Antibody Fv variants against PqqD

The target is coenzyme PQQ synthesis protein D (PqqD) from Actinomycetes.

Target sequence: MTLSSDVTVTDTGTGMVLLNERTGRYWTLNGTGRTVVRALMSGRPVQDAVDELTTLHPAYAERVAEDVEALLTSLVEAKVVLS

Starting binder, with the heavy and light chains each numbered sequentially: VH: EVQLVQSGAEVKKPGESLKISCKGSGYTFTDYWIGWVRQMPGKGLEWMGIIFPDDSDTRYSPSFQGQVTISADKSISTAYLQWSSLKASDTAMYYCARGGDSPRYLSGLGYWGQGTLVTVSS VL: QSVLTQPPSVSGAPGQRVTISCTGSSSNIGTFLGVHWYQQLPGTAPKLLIYGDNNRPSGVPDRFSGSKSGTSASLAITGLQSEDEADYYCQSNDGSSRRRVFGGGTKLTVL

In silico complex, binder last:
């Protein structure tokens, strides 16, 4: 999975903004989404992002994984992320 | 040694209530989720739902939402599956399972109980 | 209704290689959460055989292997033995239904 070349990333520290430069559409992501996109931009597997998020909060592991899965599905459907 | 020990087989009539149990031992019960799996006679495995025992957050497969209740009592390391009114179609083997030793979401159902056979007939 | 499709049965002779397919979609097998495989011997509880696409738990022989390509996963069994006769299930998460899903199961017969 990789970010589309049409997408510009602005890291806000607590979250992130993804802008499609071609269409003008944008998405705002929270800290979870920021962690996921940073892993993708670094060429790391999405599993690294989920592991990072769940190391500090083990009780959330399944819930975080579900949220990340839903986020990736929506980003792929929007063609922000290419599989 | 991680063990999940389920309550014994049940023979019930339609309309009766039932609560079956799954006791975990050999690990810290509140560190792992517990899931329930149904297997109807001669059929495959069906995911029913999951509970996170530390805070009792419970999530159901859509086909089981409102049909059963999953709960846990962390003071005795036990998860439960219960029906308020059994139907003949609830006749099945019911398994509890825990995540494996690897990362919880990537480990699959690593430890399984022995199963509880529930028979519902008039 | 997006379910994981497995062949109802496969067969092989002792010593041969068989594969069991598990076909789904981008919302389940195509996700990052991995595909798991279970062996159910007759009259017993299922046992985890493969997790996270291609990892074997301790105690599972290396003649069992898993793989995934796109929206399809495969379990391979080499050096087939009579004790491998069992039902095999794949399992994935499904982002569209937000739950885990099992394949319909495959009965492996050793000839």

All structures and binding changes described here are computed predictions, not experimental observations.

1. Light N93Y changes a CDR-L3 asparagine that has no consistent contact with the target. Predicted binding improves, and this variant becomes the parent, the design on which further mutations are made. The tyrosine lies against target E66 and E69 and hydrogen-bonds to the E66 backbone, while light S96 gains a hydrogen bond to target E77. The larger side chain probably spans a gap that asparagine cannot.

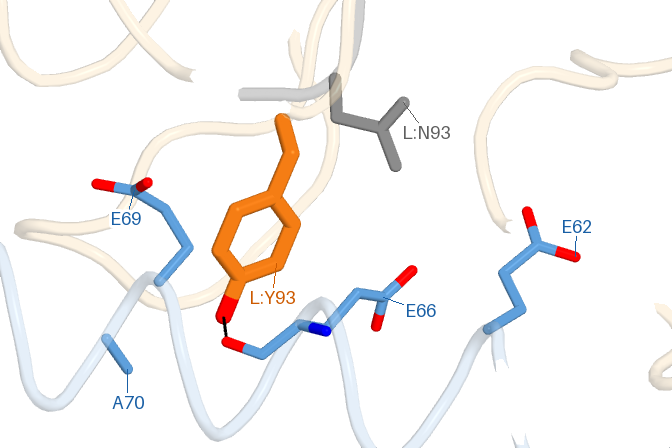
Light N93Y, with the old side chain in gray, the new one in orange, and target E62, E66, E69 and A70 in blue. Each close-up shows one of several predicted models, with close polar atoms joined by dashes; the text follows the consensus of the predictions, so the two can differ.

2. Heavy P103G and light S96R come together. The CDR-H3 proline grazes target P58, A61 and E62, and the CDR-L3 serine hydrogen-bonds to target E77. When both mutations go into the binder, predicted affinity rises, and both are carried forward. The glycine makes no lasting contact, the arginine forms a salt bridge with E77, and heavy D31 now meets target A59. The charge pair plausibly helps, but this trial alone cannot divide the credit.

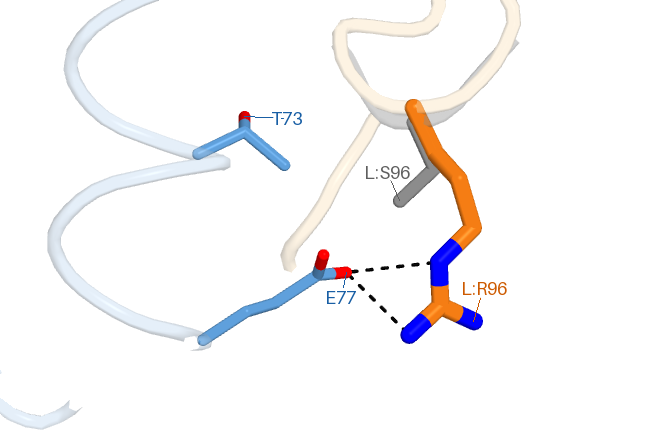
Light S96R with target T73 and E77.

3. Light R98V replaces a CDR-L3 arginine resting on target A70. For this mutation, computed binding is far lower, so the parent stays. Valine still touches A70, although heavy D31 leaves target A59. These contacts do little to explain so large a drop.

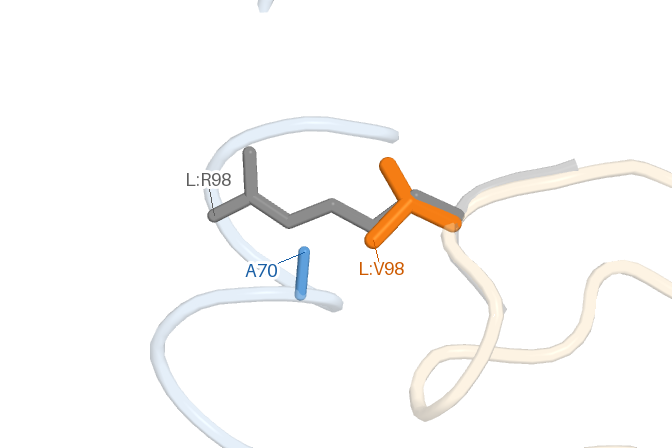
Light R98V with target A70.

4. Light Y93H replaces the tyrosine that contacts target E66 and E69 and bonds to the E66 backbone. With histidine, the binder is expected to bind much less tightly, and tyrosine is retained. Only the packing against E66 survives, which suggests that the smaller ring lacks the reach for the other interactions.

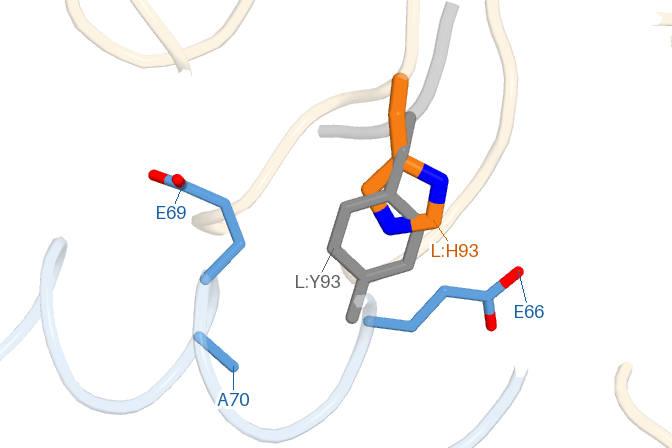
Light Y93H with target E66, E69 and A70.

5. Light F32L alters a CDR-L1 phenylalanine seated among target V46, Q47, V50, A65, V68, E69 and L72. The leucine form is predicted to perform far worse than the parent and is dropped. Leucine reaches only V46 and E69, adding a hydrogen bond from its own backbone to E69. It probably leaves much of this largely hydrophobic patch between target helices uncovered.

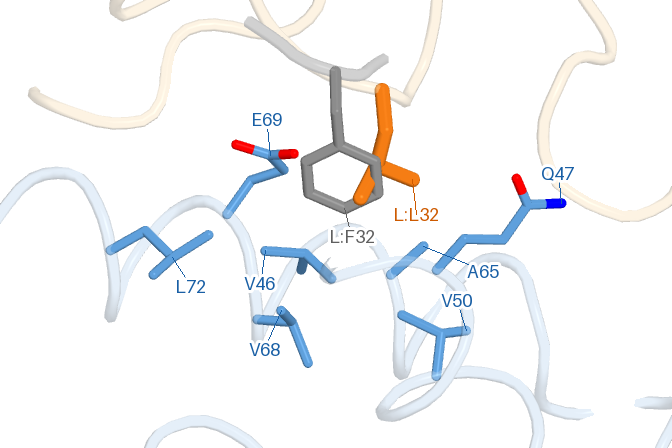
Light F32L with target V46, Q47, V50, A65, V68, E69 and L72.

6. Light L33W enlarges a CDR-L1 leucine lying against target A65, E66 and E69. Modelled binding worsens sharply, and the parent is unchanged. Tryptophan keeps those partners and heavy R104 reaches target Q47, but light F32 loses target V50 and light Y93 loses its bond to the E66 backbone. The extra bulk seems to unsettle these neighbours.

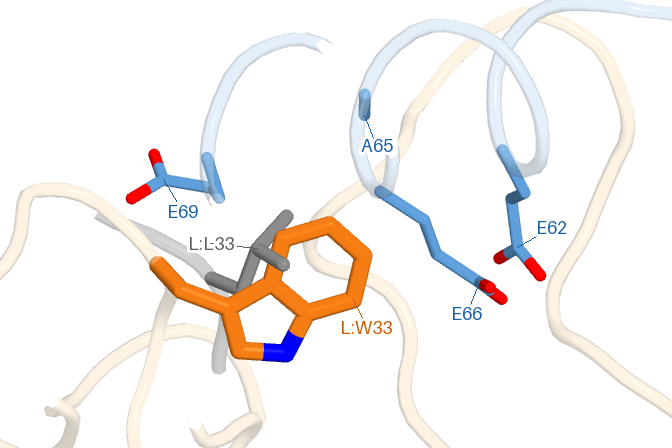
Light L33W with target E62, A65, E66 and E69.

7. Heavy F52S removes a CDR-H2 ring that leans on target Y60 and R63. When serine goes in, predicted affinity falls steeply, so phenylalanine stays. Serine only brushes R63, and heavy D31 loses target A59. A small polar side chain probably cannot replace the broad surface that the ring offers the target arginine.

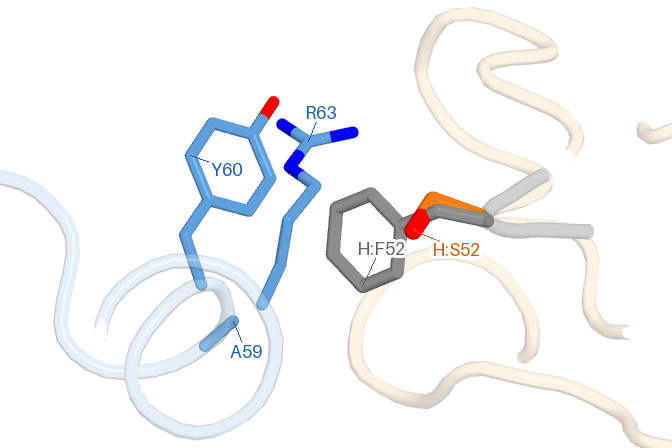
Heavy F52S with target A59, Y60 and R63.

8. Light Y93R puts a positive charge in place of the tyrosine on target E66 and E69. For this variant, computed binding is much lower, and the parent stands. Arginine forms salt bridges with target E62 and E66 but gives up the backbone hydrogen bond and the E69 contact. Nearby salt bridges rearrange, light L33 leaves E66, and light R98 leaves target A70. Even on this acidic surface, added charge pairs apparently cannot make up for the tyrosine's fit.

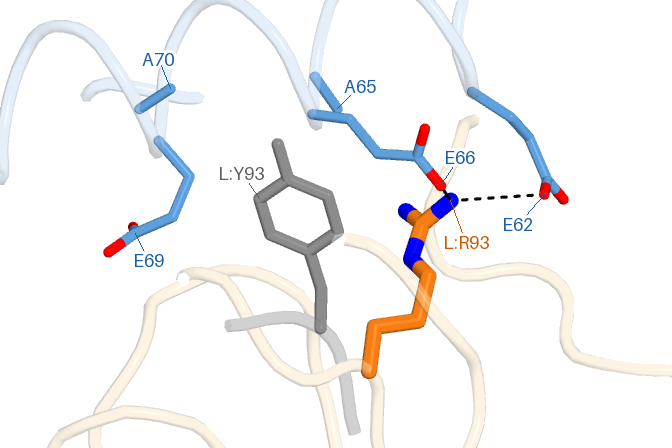
Light Y93R with target E62, A65, E66, E69 and A70.

9. Heavy D55Q neutralizes a CDR-H2 aspartate that forms a salt bridge with target R63. With glutamine, the binder is expected to bind far less tightly, and the mutation is set aside. Glutamine only skims target Y60 and R63. Heavy D54 trades its hydrogen bond to Y60 for a salt bridge with R63, heavy R59 stops packing against R63, and light L33 loses target E66. In this parent, the cost may come from the rearrangement as well as the missing charge.

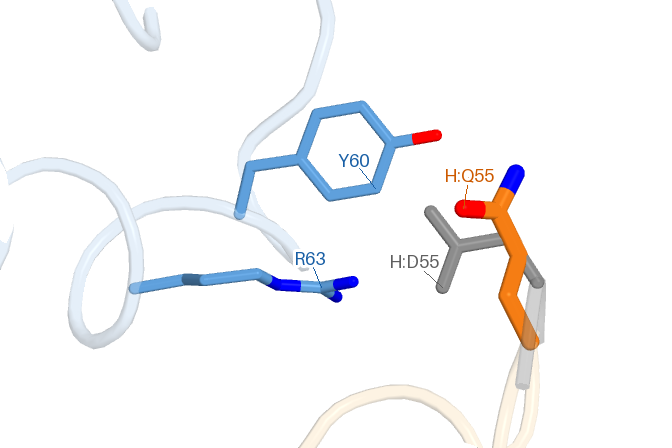
Heavy D55Q with target Y60 and R63.

10. Heavy R59P and light R100H replace two arginines. The first, in CDR-H2, pairs with target D67 and lies against the like-charged target R63, while the second, in CDR-L3, bridges target E62 and E66. The double mutant is predicted to perform far worse than the parent and is not kept. Its bound position is too uncertain to assign contacts. Lost salt bridges or backbone strain from proline could be responsible, and neither mutation can be singled out.

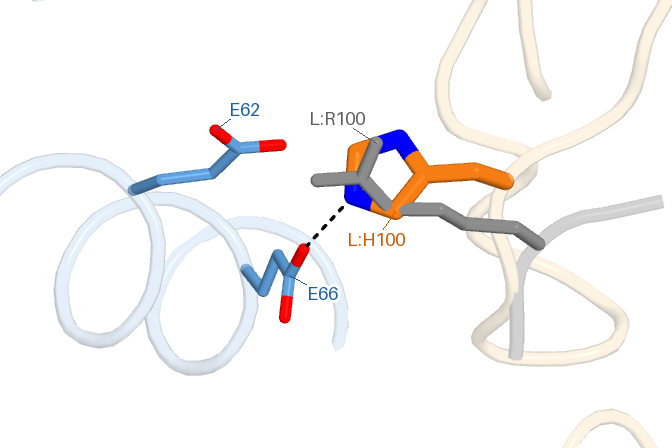
Light R100H with target E62 and E66.

11. Light R96S restores serine where arginine pairs with target E77. Predicted binding worsens, so arginine remains. Serine makes only glancing contact with target T73 and E77, and heavy D31 loses target A59. Because heavy G103 is still present, this trial shows that the arginine has value of its own, probably through its salt bridge.

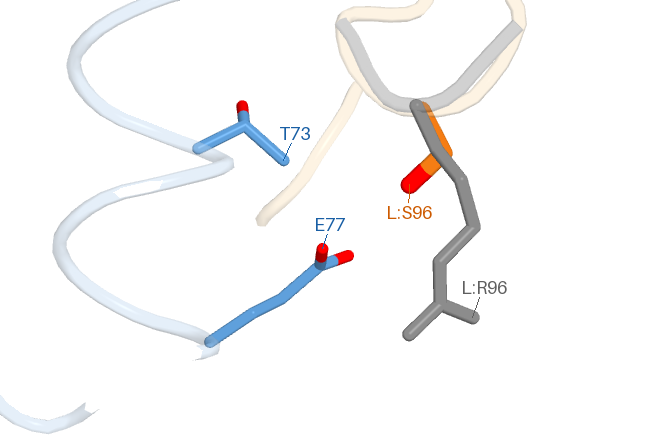
Light R96S with target T73 and E77.

12. Light G95Y adds a large side chain to a CDR-L3 glycine that just reaches target E69, A70 and T73. When tyrosine goes in, computed affinity falls a long way, and glycine is kept. The complex cannot be modelled reliably, so the reason is tentative: there may be no room for a ring, or the loop may need glycine's flexibility.

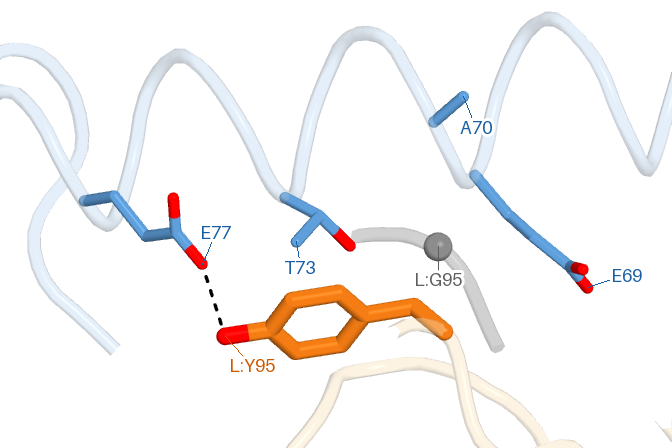
Light G95Y with target E69, A70, T73 and E77.

13. Light S27T adds a methyl group to a CDR-L1 serine in marginal contact with target T73. For this mutation, predicted binding is roughly steady, and the parent is not replaced. Threonine sits more fully against T73, but this small peripheral contact seems to add little.

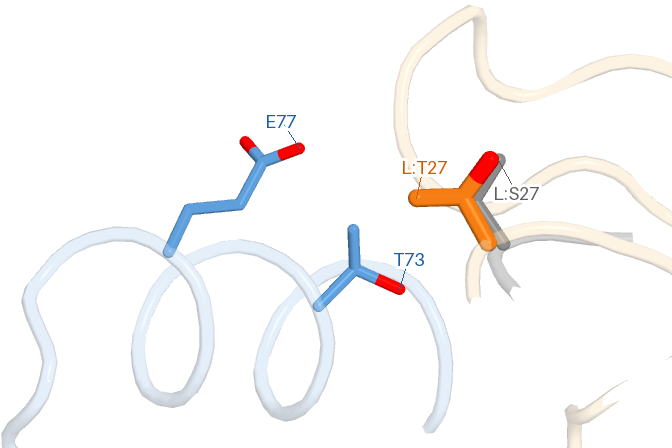
Light S27T with target T73 and E77.

14. Light F32Y adds a hydroxyl to the ring lodged among target V46, Q47, V50, A65, V68, E69 and L72. With tyrosine, the binder is expected to bind less tightly, so phenylalanine stays. Tyrosine keeps V46, Q47 and E69 and hydrogen-bonds to the A65 backbone, but loses V50, V68 and L72. The hydroxyl likely prevents full seating on the nonpolar patch, while keeping a ring may explain why the penalty is milder than with leucine.

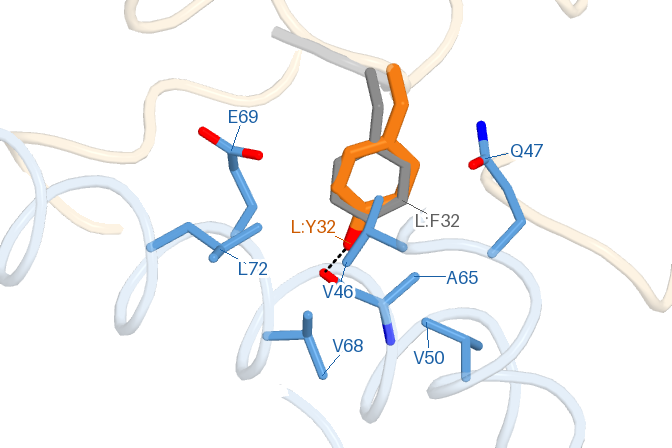
Light F32Y with target V46, Q47, V50, A65, V68, E69 and L72.

15. Heavy W33G removes a CDR-H1 tryptophan that rests on target E62 and hydrogen-bonds to it. The glycine form is predicted to perform better than the parent and takes its place. Glycine hardly reaches E62, but heavy F52 now contacts that residue, heavy L106 meets target A65, and the positive charge of heavy R59 is no longer close to target R63. Removing bulk may let the surrounding loops settle more favorably.

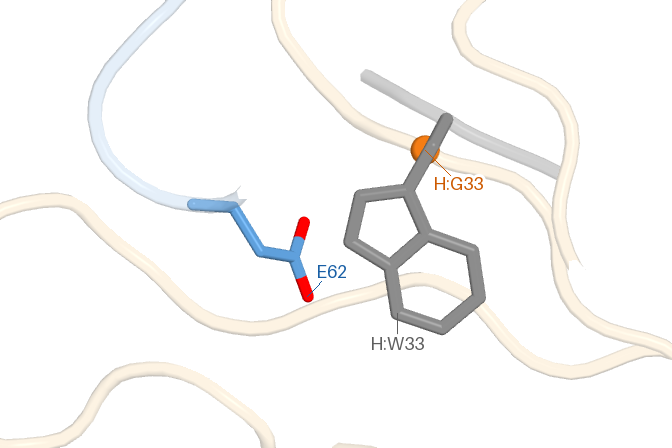
Heavy W33G with target E62.

16. Heavy I50P changes a CDR-H2 isoleucine in faint contact with target E62. Modelled binding worsens, and isoleucine is retained. Proline has no persistent target contact. Heavy D31 and L106 lose target A59 and A65 respectively, and heavy R59 takes over from light R100 in pairing with target E66. The effect looks indirect, perhaps because proline distorts the strand supporting the loop.

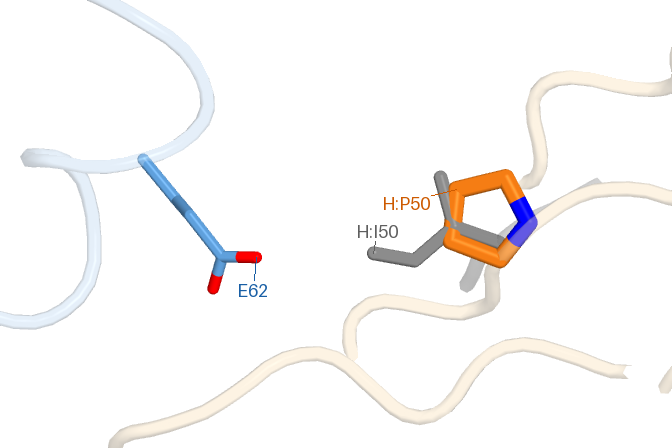
Heavy I50P with target E62.

17. Heavy D55Q and light R96K change residues that form salt bridges with target R63 and E77 respectively. When both go in, predicted affinity roughly holds, and the parent stays. Lysine preserves the E77 bridge, while glutamine only grazes target Y60 and R63. Heavy D54 gains a bridge to R63 as heavy D57 loses one. The contacts do not explain the contrast with trial 9, where D54 also steps in. Either the lysine or the presence of heavy G33 could account for it.

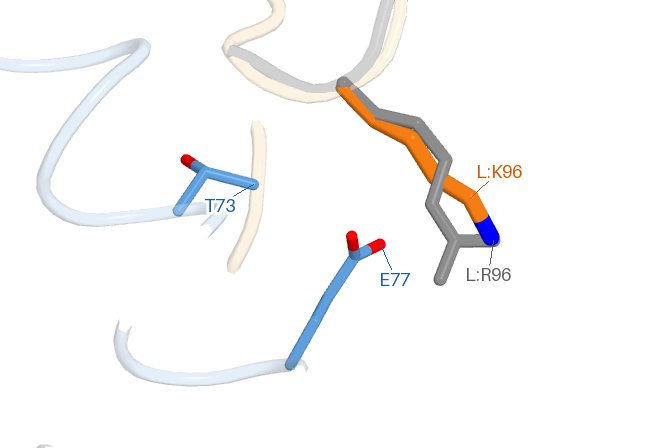
Light R96K with target T73 and E77.

The best design overall comes from trial 15 and carries heavy W33G and P103G with light N93Y and S96R. It is predicted to bind far better than the start, and its interface is modelled with confidence.

Final sequence: VH: EVQLVQSGAEVKKPGESLKISCKGSGYTFTDYGIGWVRQMPGKGLEWMGIIFPDDSDTRYSPSFQGQVTISADKSISTAYLQWSSLKASDTAMYYCARGGDSGRYLSGLGYWGQGTLVTVSS VL: QSVLTQPPSVSGAPGQRVTISCTGSSSNIGTFLGVHWYQQLPGTAPKLLIYGDNNRPSGVPDRFSGSKSGTSASLAITGLQSEDEADYYCQSYDGRSRRRVFGGGTKLTVL

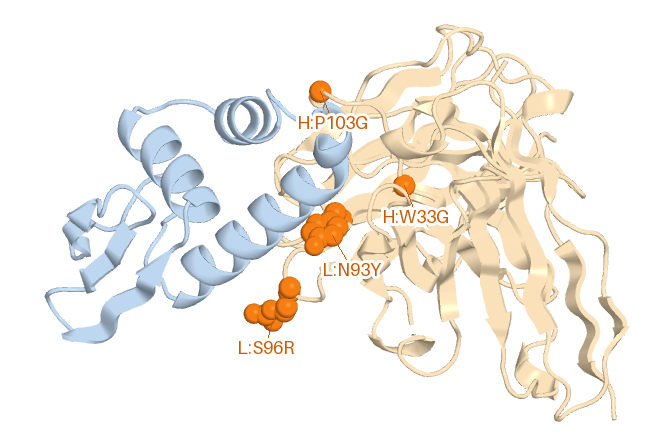
The whole final complex, with the target in pale blue, the binder in pale orange, and side chains that differ from the start as orange spheres.

Against PqqD, the predictions favor a closely fitted light-chain core. Light 32 does best as phenylalanine, covering target V46, V50, A65, V68 and L72. Beside it, light 33 suits a moderately sized leucine, and light 93 suits a tyrosine that lies across target E66 and E69 and bonds to the E66 backbone.

Around that core, the predictions favor complementary charges. Light 96 takes a positive side chain facing target E77, and in the best design light R100 pairs with target E62 and E66, and heavy R59 with target D67. Target R63 is met by the aromatic ring of heavy F52 and the acids heavy D55 and D57, though the need for D55 depends on context. Glycine is preferred to a large ring at heavy 33 and light 95, and arginine to valine at light 98.

The changes to avoid, on these predictions, are a smaller or more polar side chain at light 32 or heavy 52, extra bulk at light 33, proline at heavy 50, replacing heavy R59 and light R100 together, and trading the fit of light Y93 for more salt bridges.